# Nanobody design against a FlgD Ig-like domain

A phenylalanine, its broad aromatic ring carried on a β-strand among lysines and aliphatic side chains, is the most distinctive residue of this site. The target is a FlgD Ig-like domain-containing protein from a Gemmatimonadota bacterium, possibly just one domain of it, and the binder is a 120-residue nanobody (VHH). All structures and binding effects here are computed estimates, which only experiments could confirm.

Target sequence: MREDDPPKGFKLEQNYPNPFNPETRIPFTLDESLFEDGEPPAVSIRIFNILTQYVASPVALRVPGGDRLPVLQMEYPAPGRYEAYWDGRDRNGNLVASGIYLVQMTVGGKKDFIKMFVTK

Starting nanobody: QVQLQESGGGLVQPGGSLRLSCAASGSISGIDIMGWYRQAPGKQREQVATITSVRVTIYADSVKGRFTISRDNAKNTVYLQMNSLKPEDTAVYYCNALQFIGGGYGGVSWGQGTQVTVSS

Residues are numbered sequentially along each chain, without an antibody numbering scheme. Mutations are always in the binder, and each round is built on and compared with the best design so far.

## Round 1: T50→W

Against the starting design, T50→W is predicted to bind worse. It replaces a small polar CDR2 side chain with a bulky indole. Neither sequence has a reliable placement on the target, so contacts cannot explain the difference. The starting design stays.

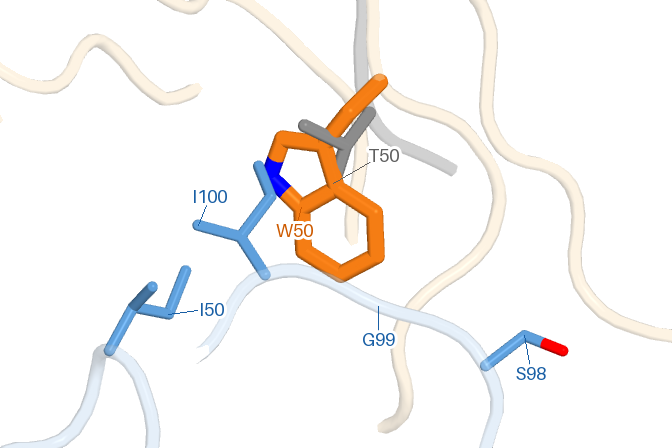
T50→W beside target I50, S98, G99 and I100, with the old side chain in gray, the new one in orange and target residues in blue. Dashes in these pictures mark polar contacts in a single prediction; only those that persist from model to model count as bonds in the text.

## Round 2: I58→P

Between I58→P and the best design so far, the predicted advantage goes to the existing design. Proline removes a backbone NH and restricts the chain, which could disturb this end of CDR2, but there is still no dependable complex to check that against. I58 is kept.

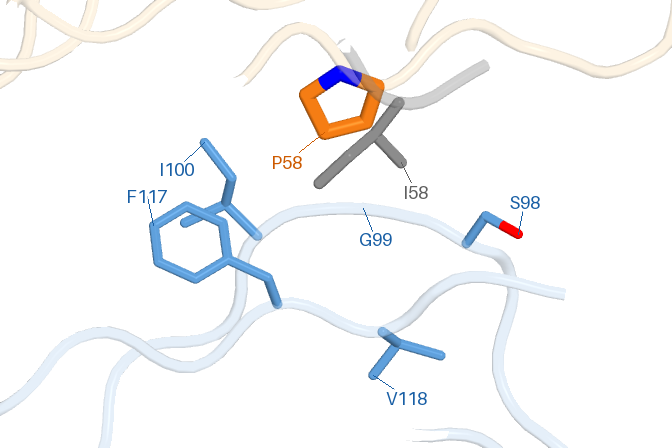
I58→P with target S98, G99, I100, F117 and V118.

## Round 3: G102→D/V108→M

The computed effect of G102→D/V108→M is unfavorable for binding. CDR3 trades a flexible glycine for an acid and a branched side chain for a longer one. The binding mode remains undefined, and neither mutation can be singled out. Both are dropped.

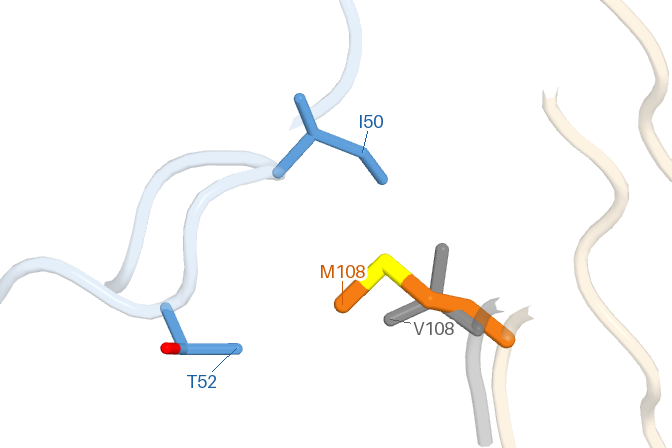
V108→M with target I50 and T52.

## Round 4: I58→L/G102→E

The I58→L/G102→E variant shows poorer predicted binding. Leucine keeps CDR2 hydrophobic while changing its shape, and glutamate again puts a negative charge in CDR3. With no settled complex the cause is unclear, and the starting design remains.

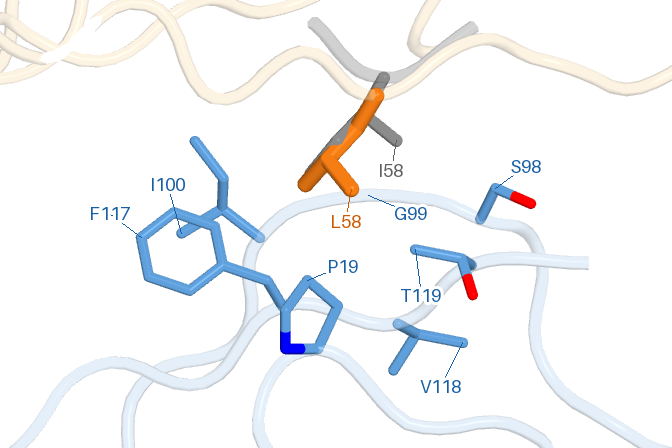
I58→L with target P19, S98, G99, I100, F117, V118 and T119.

## Round 5: I101→R

The binder bearing I101→R is predicted to outperform the best design so far. The nanobody now takes up a defined position, with its T50 against target I100, its I33 against target I100, K115 and F117, and its Y105 against target L102 and F113.

The new CDR3 arginine makes no lasting contact with the target, so its benefit is presumably indirect. A charged side chain may suit a solvent-facing spot better than isoleucine does, or favor a different loop shape. R101 is carried forward.

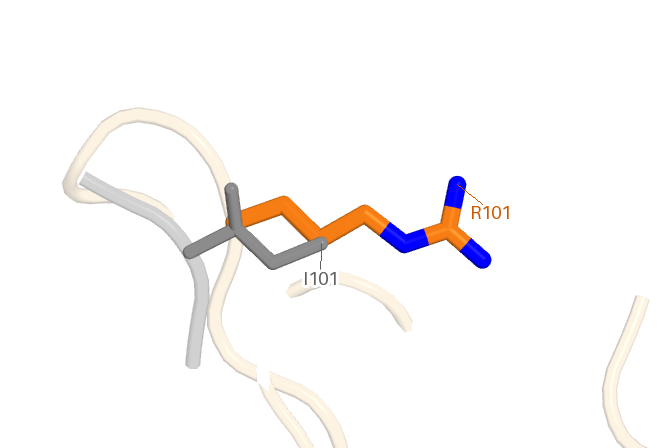
I101→R, with no target residue near enough to be drawn.

## Round 6: T50→R/G102→S/Y105→G

Versus the best design so far, T50→R/G102→S/Y105→G is predicted to bind far worse. The complex loses its defined arrangement. Glycine removes the ring that lay on target L102 and F113, and arginine brings a long, charged side chain where threonine met target I100. Binder G102 only grazes target R2 and D5 before the change. The first two mutations are plausible causes, but the round does not separate them, and all three are discarded.

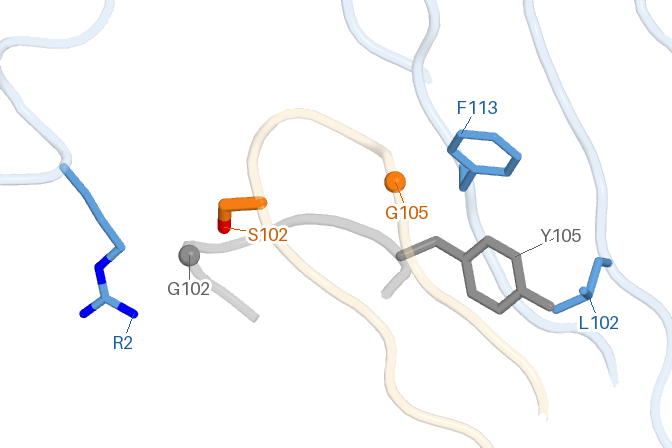
Y105→G and G102→S laid onto the earlier design's pose, with target R2, L102 and F113.

## Round 7: I33→L/Y59→F/G103→L

Between I33→L/Y59→F/G103→L and the best design so far, the latter has a large predicted advantage. The variant has no reliable placement. Binder I33, in CDR1, fits against target I100, K115 and F117, whereas binder Y59 only brushes target S98 and binder G103 only brushes target R2. Moving a methyl branch at the well-packed position may spoil the fit, though leucine at 103 could equally reshape CDR3. None is kept.

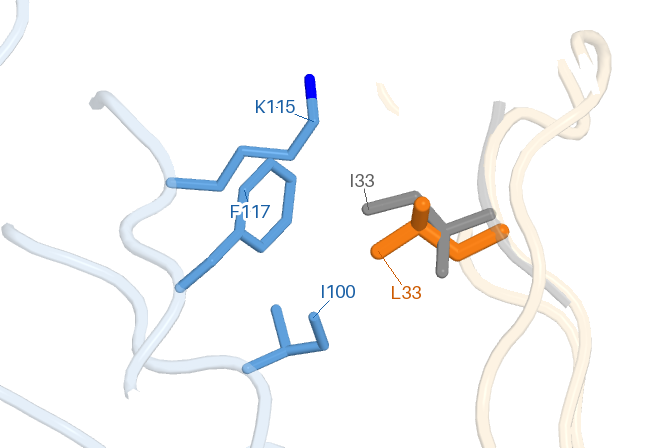
I33→L with target I100, K115 and F117.

## Round 8: G104→D/Y105→F

The computed effect of G104→D/Y105→F is favorable for binding. Glycine at CDR3 position 104 has no stable partner, but aspartate forms a salt bridge with target K111 and a hydrogen bond to target Q104. Phenylalanine at 105 keeps the contacts with target L102 and F113 and also reaches target F48 and T52.

Elsewhere, binder I33, V56 and V108 pick up target I50, F117 and L51 respectively, while binder F100 leaves target K115. Charge pairing and wider hydrophobic packing could both contribute. The two mutations go forward together.

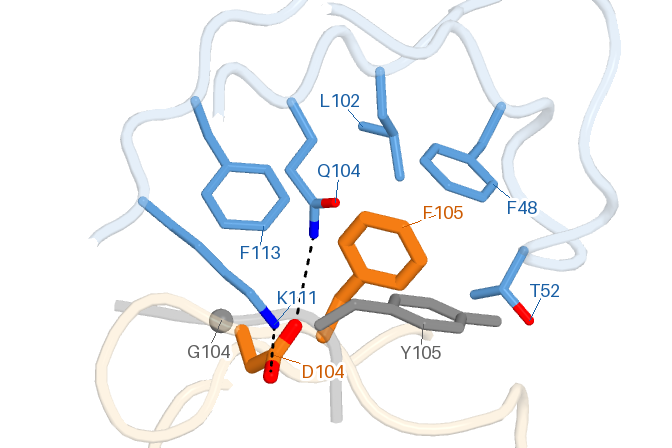
Y105→F and G104→D, with the old binder laid onto the new pose, beside target F48, T52, L102, Q104, K111 and F113.

## Round 9: V54→T/F105→Y/G107→T

The V54→T/F105→Y/G107→T variant shows much better predicted binding. Positions 54 in CDR2 and 107 in CDR3 have no persistent target contact before or after. The restored tyrosine stays on target L102 and F113 but gives up target F48 and T52.

Binder T52 now packs against target K115, binder L98 against target T52, and binder D104 against target F113. Binder D104 loses its hydrogen bond to target Q104, and binder F100 leaves target L102. These shifts do not clearly explain so large a gain. The threonines may help by stiffening CDR3 or making CDR2 more polar, but no mutation is isolated. All three are carried forward.

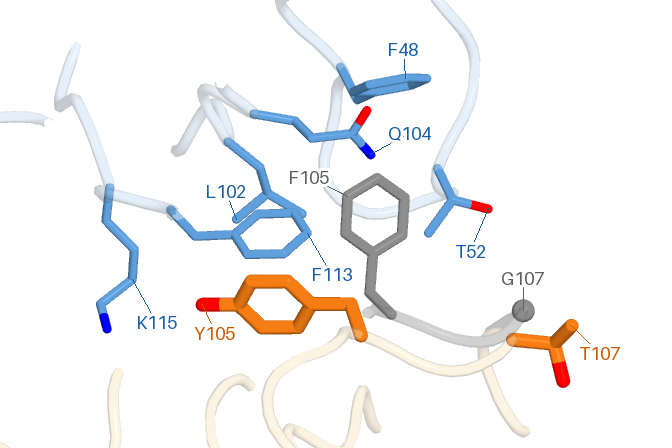
F105→Y and G107→T with target F48, T52, L102, Q104, F113 and K115.

## Round 10: I33→V/I51→W/D104→V

The binder bearing I33→V/I51→W/D104→V is predicted to fall far short of the best design so far. No dependable complex remains. Valine shortens the side chain that packed on target I50, I100 and K115, and at 104 it cannot pair with target K111. Tryptophan adds considerable bulk where binder I51 just touched target I100. Any of these could be responsible, and the round 9 design stays.

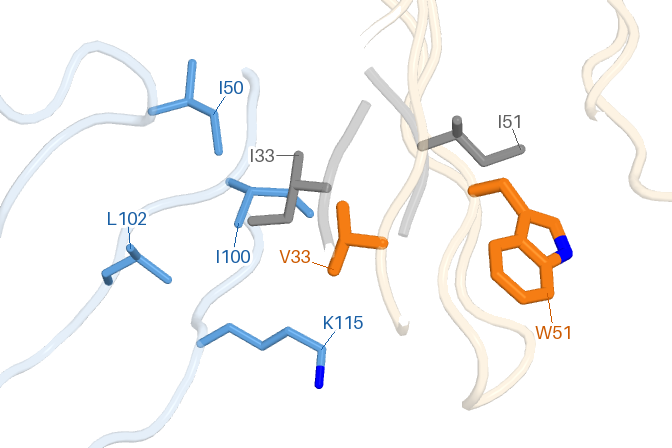
I33→V and I51→W with target I50, I100, L102 and K115.

## Round 11: V56→A/G103→D/Y105→Q

Versus the best design so far, V56→A/G103→D/Y105→Q is predicted to bind much worse. The nanobody docks differently. Alanine at 56 loses valine's contact with target F117, and position 103 moves from grazing target F113 to grazing target R46. Glutamine at 105 lies on target Y54 and hydrogen-bonds to target R91, away from target L102 and F113. Losing two hydrophobic supports probably costs more than the new contacts return. The variant is dropped.

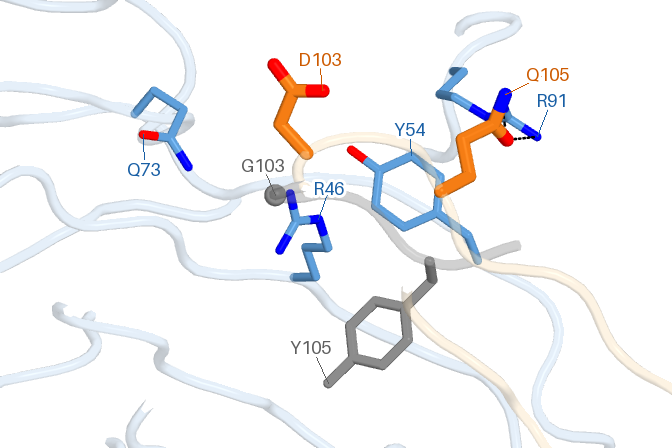
Y105→Q and G103→D, with the old binder laid onto the new pose, beside target R46, Y54, Q73 and R91.

## Round 12: R55→G/R101→I/Y105→I

Between R55→G/R101→I/Y105→I and the best design so far, the prediction strongly favors the existing design. Positions 55 and 101 stay clear of the target. Isoleucine at 105 touches target F48, T52 and L102 but misses F113. Binder F100 regains target L102, while the three packing contacts gained in round 9 disappear.

An aliphatic side chain may be a poor substitute for the ring, but this variant also undoes the favorable mutation of round 5, so the cause is uncertain. Nothing is retained.

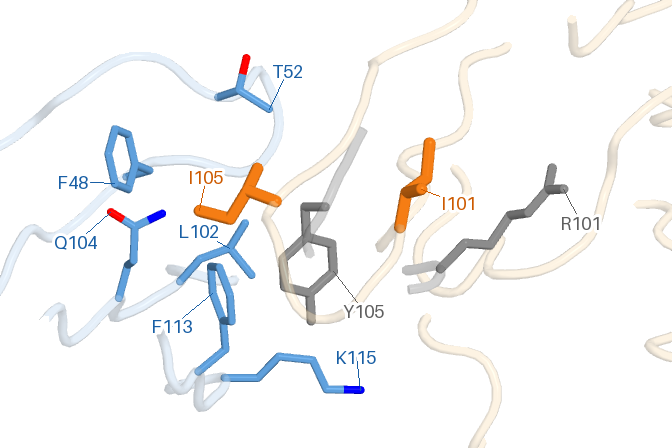
Y105→I and R101→I with target F48, T52, L102, Q104, F113 and K115.

## Round 13: I58→F/L98→E/V108→A

The computed effect of I58→F/L98→E/V108→A is strongly unfavorable for binding. The variant has no settled position, and all three mutations alter packing residues. Phenylalanine may crowd the spot where binder I58 lies across target S98, G99 and F117. Glutamate brings a charge to where binder L98 meets target I50 and T52, and alanine has less surface to offer target L51. Their shares are unknown, and all are discarded.

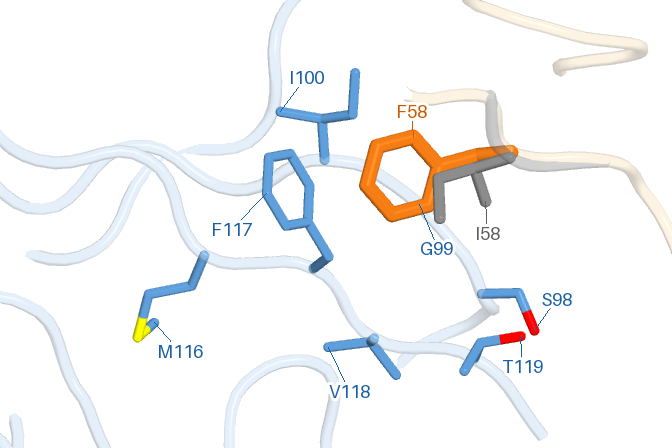
I58→F laid onto the earlier design's pose, with target S98, G99, I100, M116, F117, V118 and T119.

## Round 14: I58→V/L98→Y/G103→P

The I58→V/L98→Y/G103→P variant shows much poorer predicted binding. It adopts another orientation, with valine at 58 on target I100 and L102 instead of S98, G99 and F117. Tyrosine at 98 meets target F48 instead of I50 and T52. Proline at 103 leaves target F113, packs on target Q73 and makes a backbone hydrogen bond with target R46. Resizing two packing residues while constraining CDR3 may make the earlier fit unreachable. The round 9 design is kept.

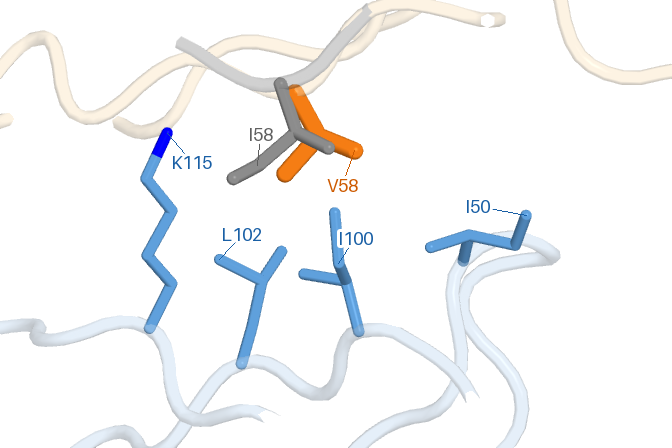
I58→V, with the old binder laid onto the new pose, beside target I50, I100, L102 and K115.

## Round 15: D104→I/Y105→I

The binder bearing D104→I/Y105→I is predicted to underperform the best design so far by a wide margin. Isoleucine at 104 loses the salt bridge and only skims target Q104, K111 and F113. Isoleucine at 105 packs on target F48, L102 and Q104 but again misses F113.

Binder F100 regains target L102, while binder T52 leaves target K115 and binder L98 leaves target T52. With R101 intact this time, the result suggests that the acid and ring, as a pair, offer more than hydrophobic bulk. Both mutations are dropped.

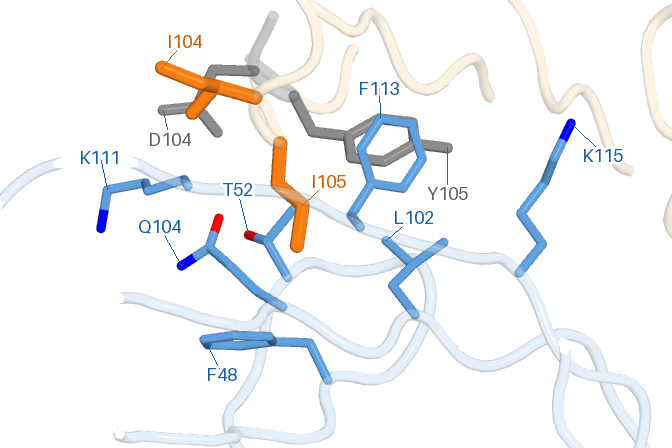
Y105→I and D104→I with target F48, T52, L102, Q104, K111, F113 and K115.

## Round 16: L98→I

Versus the best design so far, L98→I is predicted to bind far worse. Leucine at this CDR3 position packs against target I50 and T52, and with its isomer the complex is no longer well defined. Size and hydrophobicity hardly change, so shape is the likely cause: branching nearer the backbone may shorten the reach or disturb the base of the loop. L98 stays.

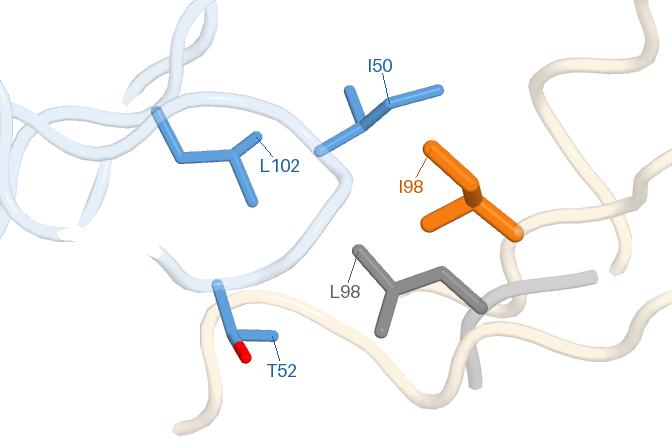
L98→I with target I50, T52 and L102.

## The resulting design

The best design overall comes from round 9 and differs from the start by V54→T/I101→R/G104→D/G107→T. It is predicted to bind far better than the start, with a confidently modelled interface.

Final nanobody: QVQLQESGGGLVQPGGSLRLSCAASGSISGIDIMGWYRQAPGKQREQVATITSTRVTIYADSVKGRFTISRDNAKNTVYLQMNSLKPEDTAVYYCNALQFRGGDYGTVSWGQGTQVTVSS

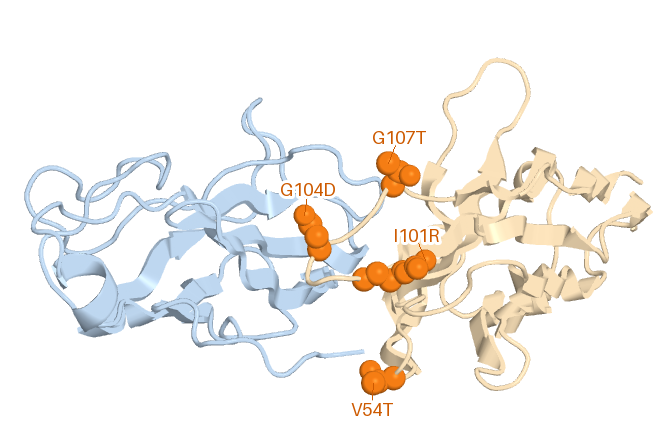
The whole final complex, with the target in pale blue, the binder in pale orange and side chains that differ from the start as orange spheres.

## What this target wants

The predictions favor hydrophobic cover over the target's strands and neighboring loop. Binder Y105 covers target L102 and F113, with binder F100 also on F113, and every variant lacking a ring at 105 fares much worse, though always alongside other mutations. Binder I33 meets target I100, and binder T52, V56 and I58 surround target F117.

The target's I50, L51 and T52 loop is held by binder I33, T50, L98 and V108, together with framework residues Y37 and W110. Leucine at 98 is the clearest shape preference, since even isoleucine alone is strongly disfavored.

The favored polar contacts pair binder acids with target lysines, D104 with K111 and D32 with K115, while framework Q47 hydrogen-bonds to the backbone of target S98. Off the interface, the predictions favor arginine over isoleucine at 101, and the threonines at 54 and 107 as a set with Y105.

The models argue against removing the ring at 105, making 104 hydrophobic, or resizing and rebranching the packed side chains at 33, 58 and 98. Most of that evidence comes from combined mutations, so it is firmer for the overall pattern than for any one position.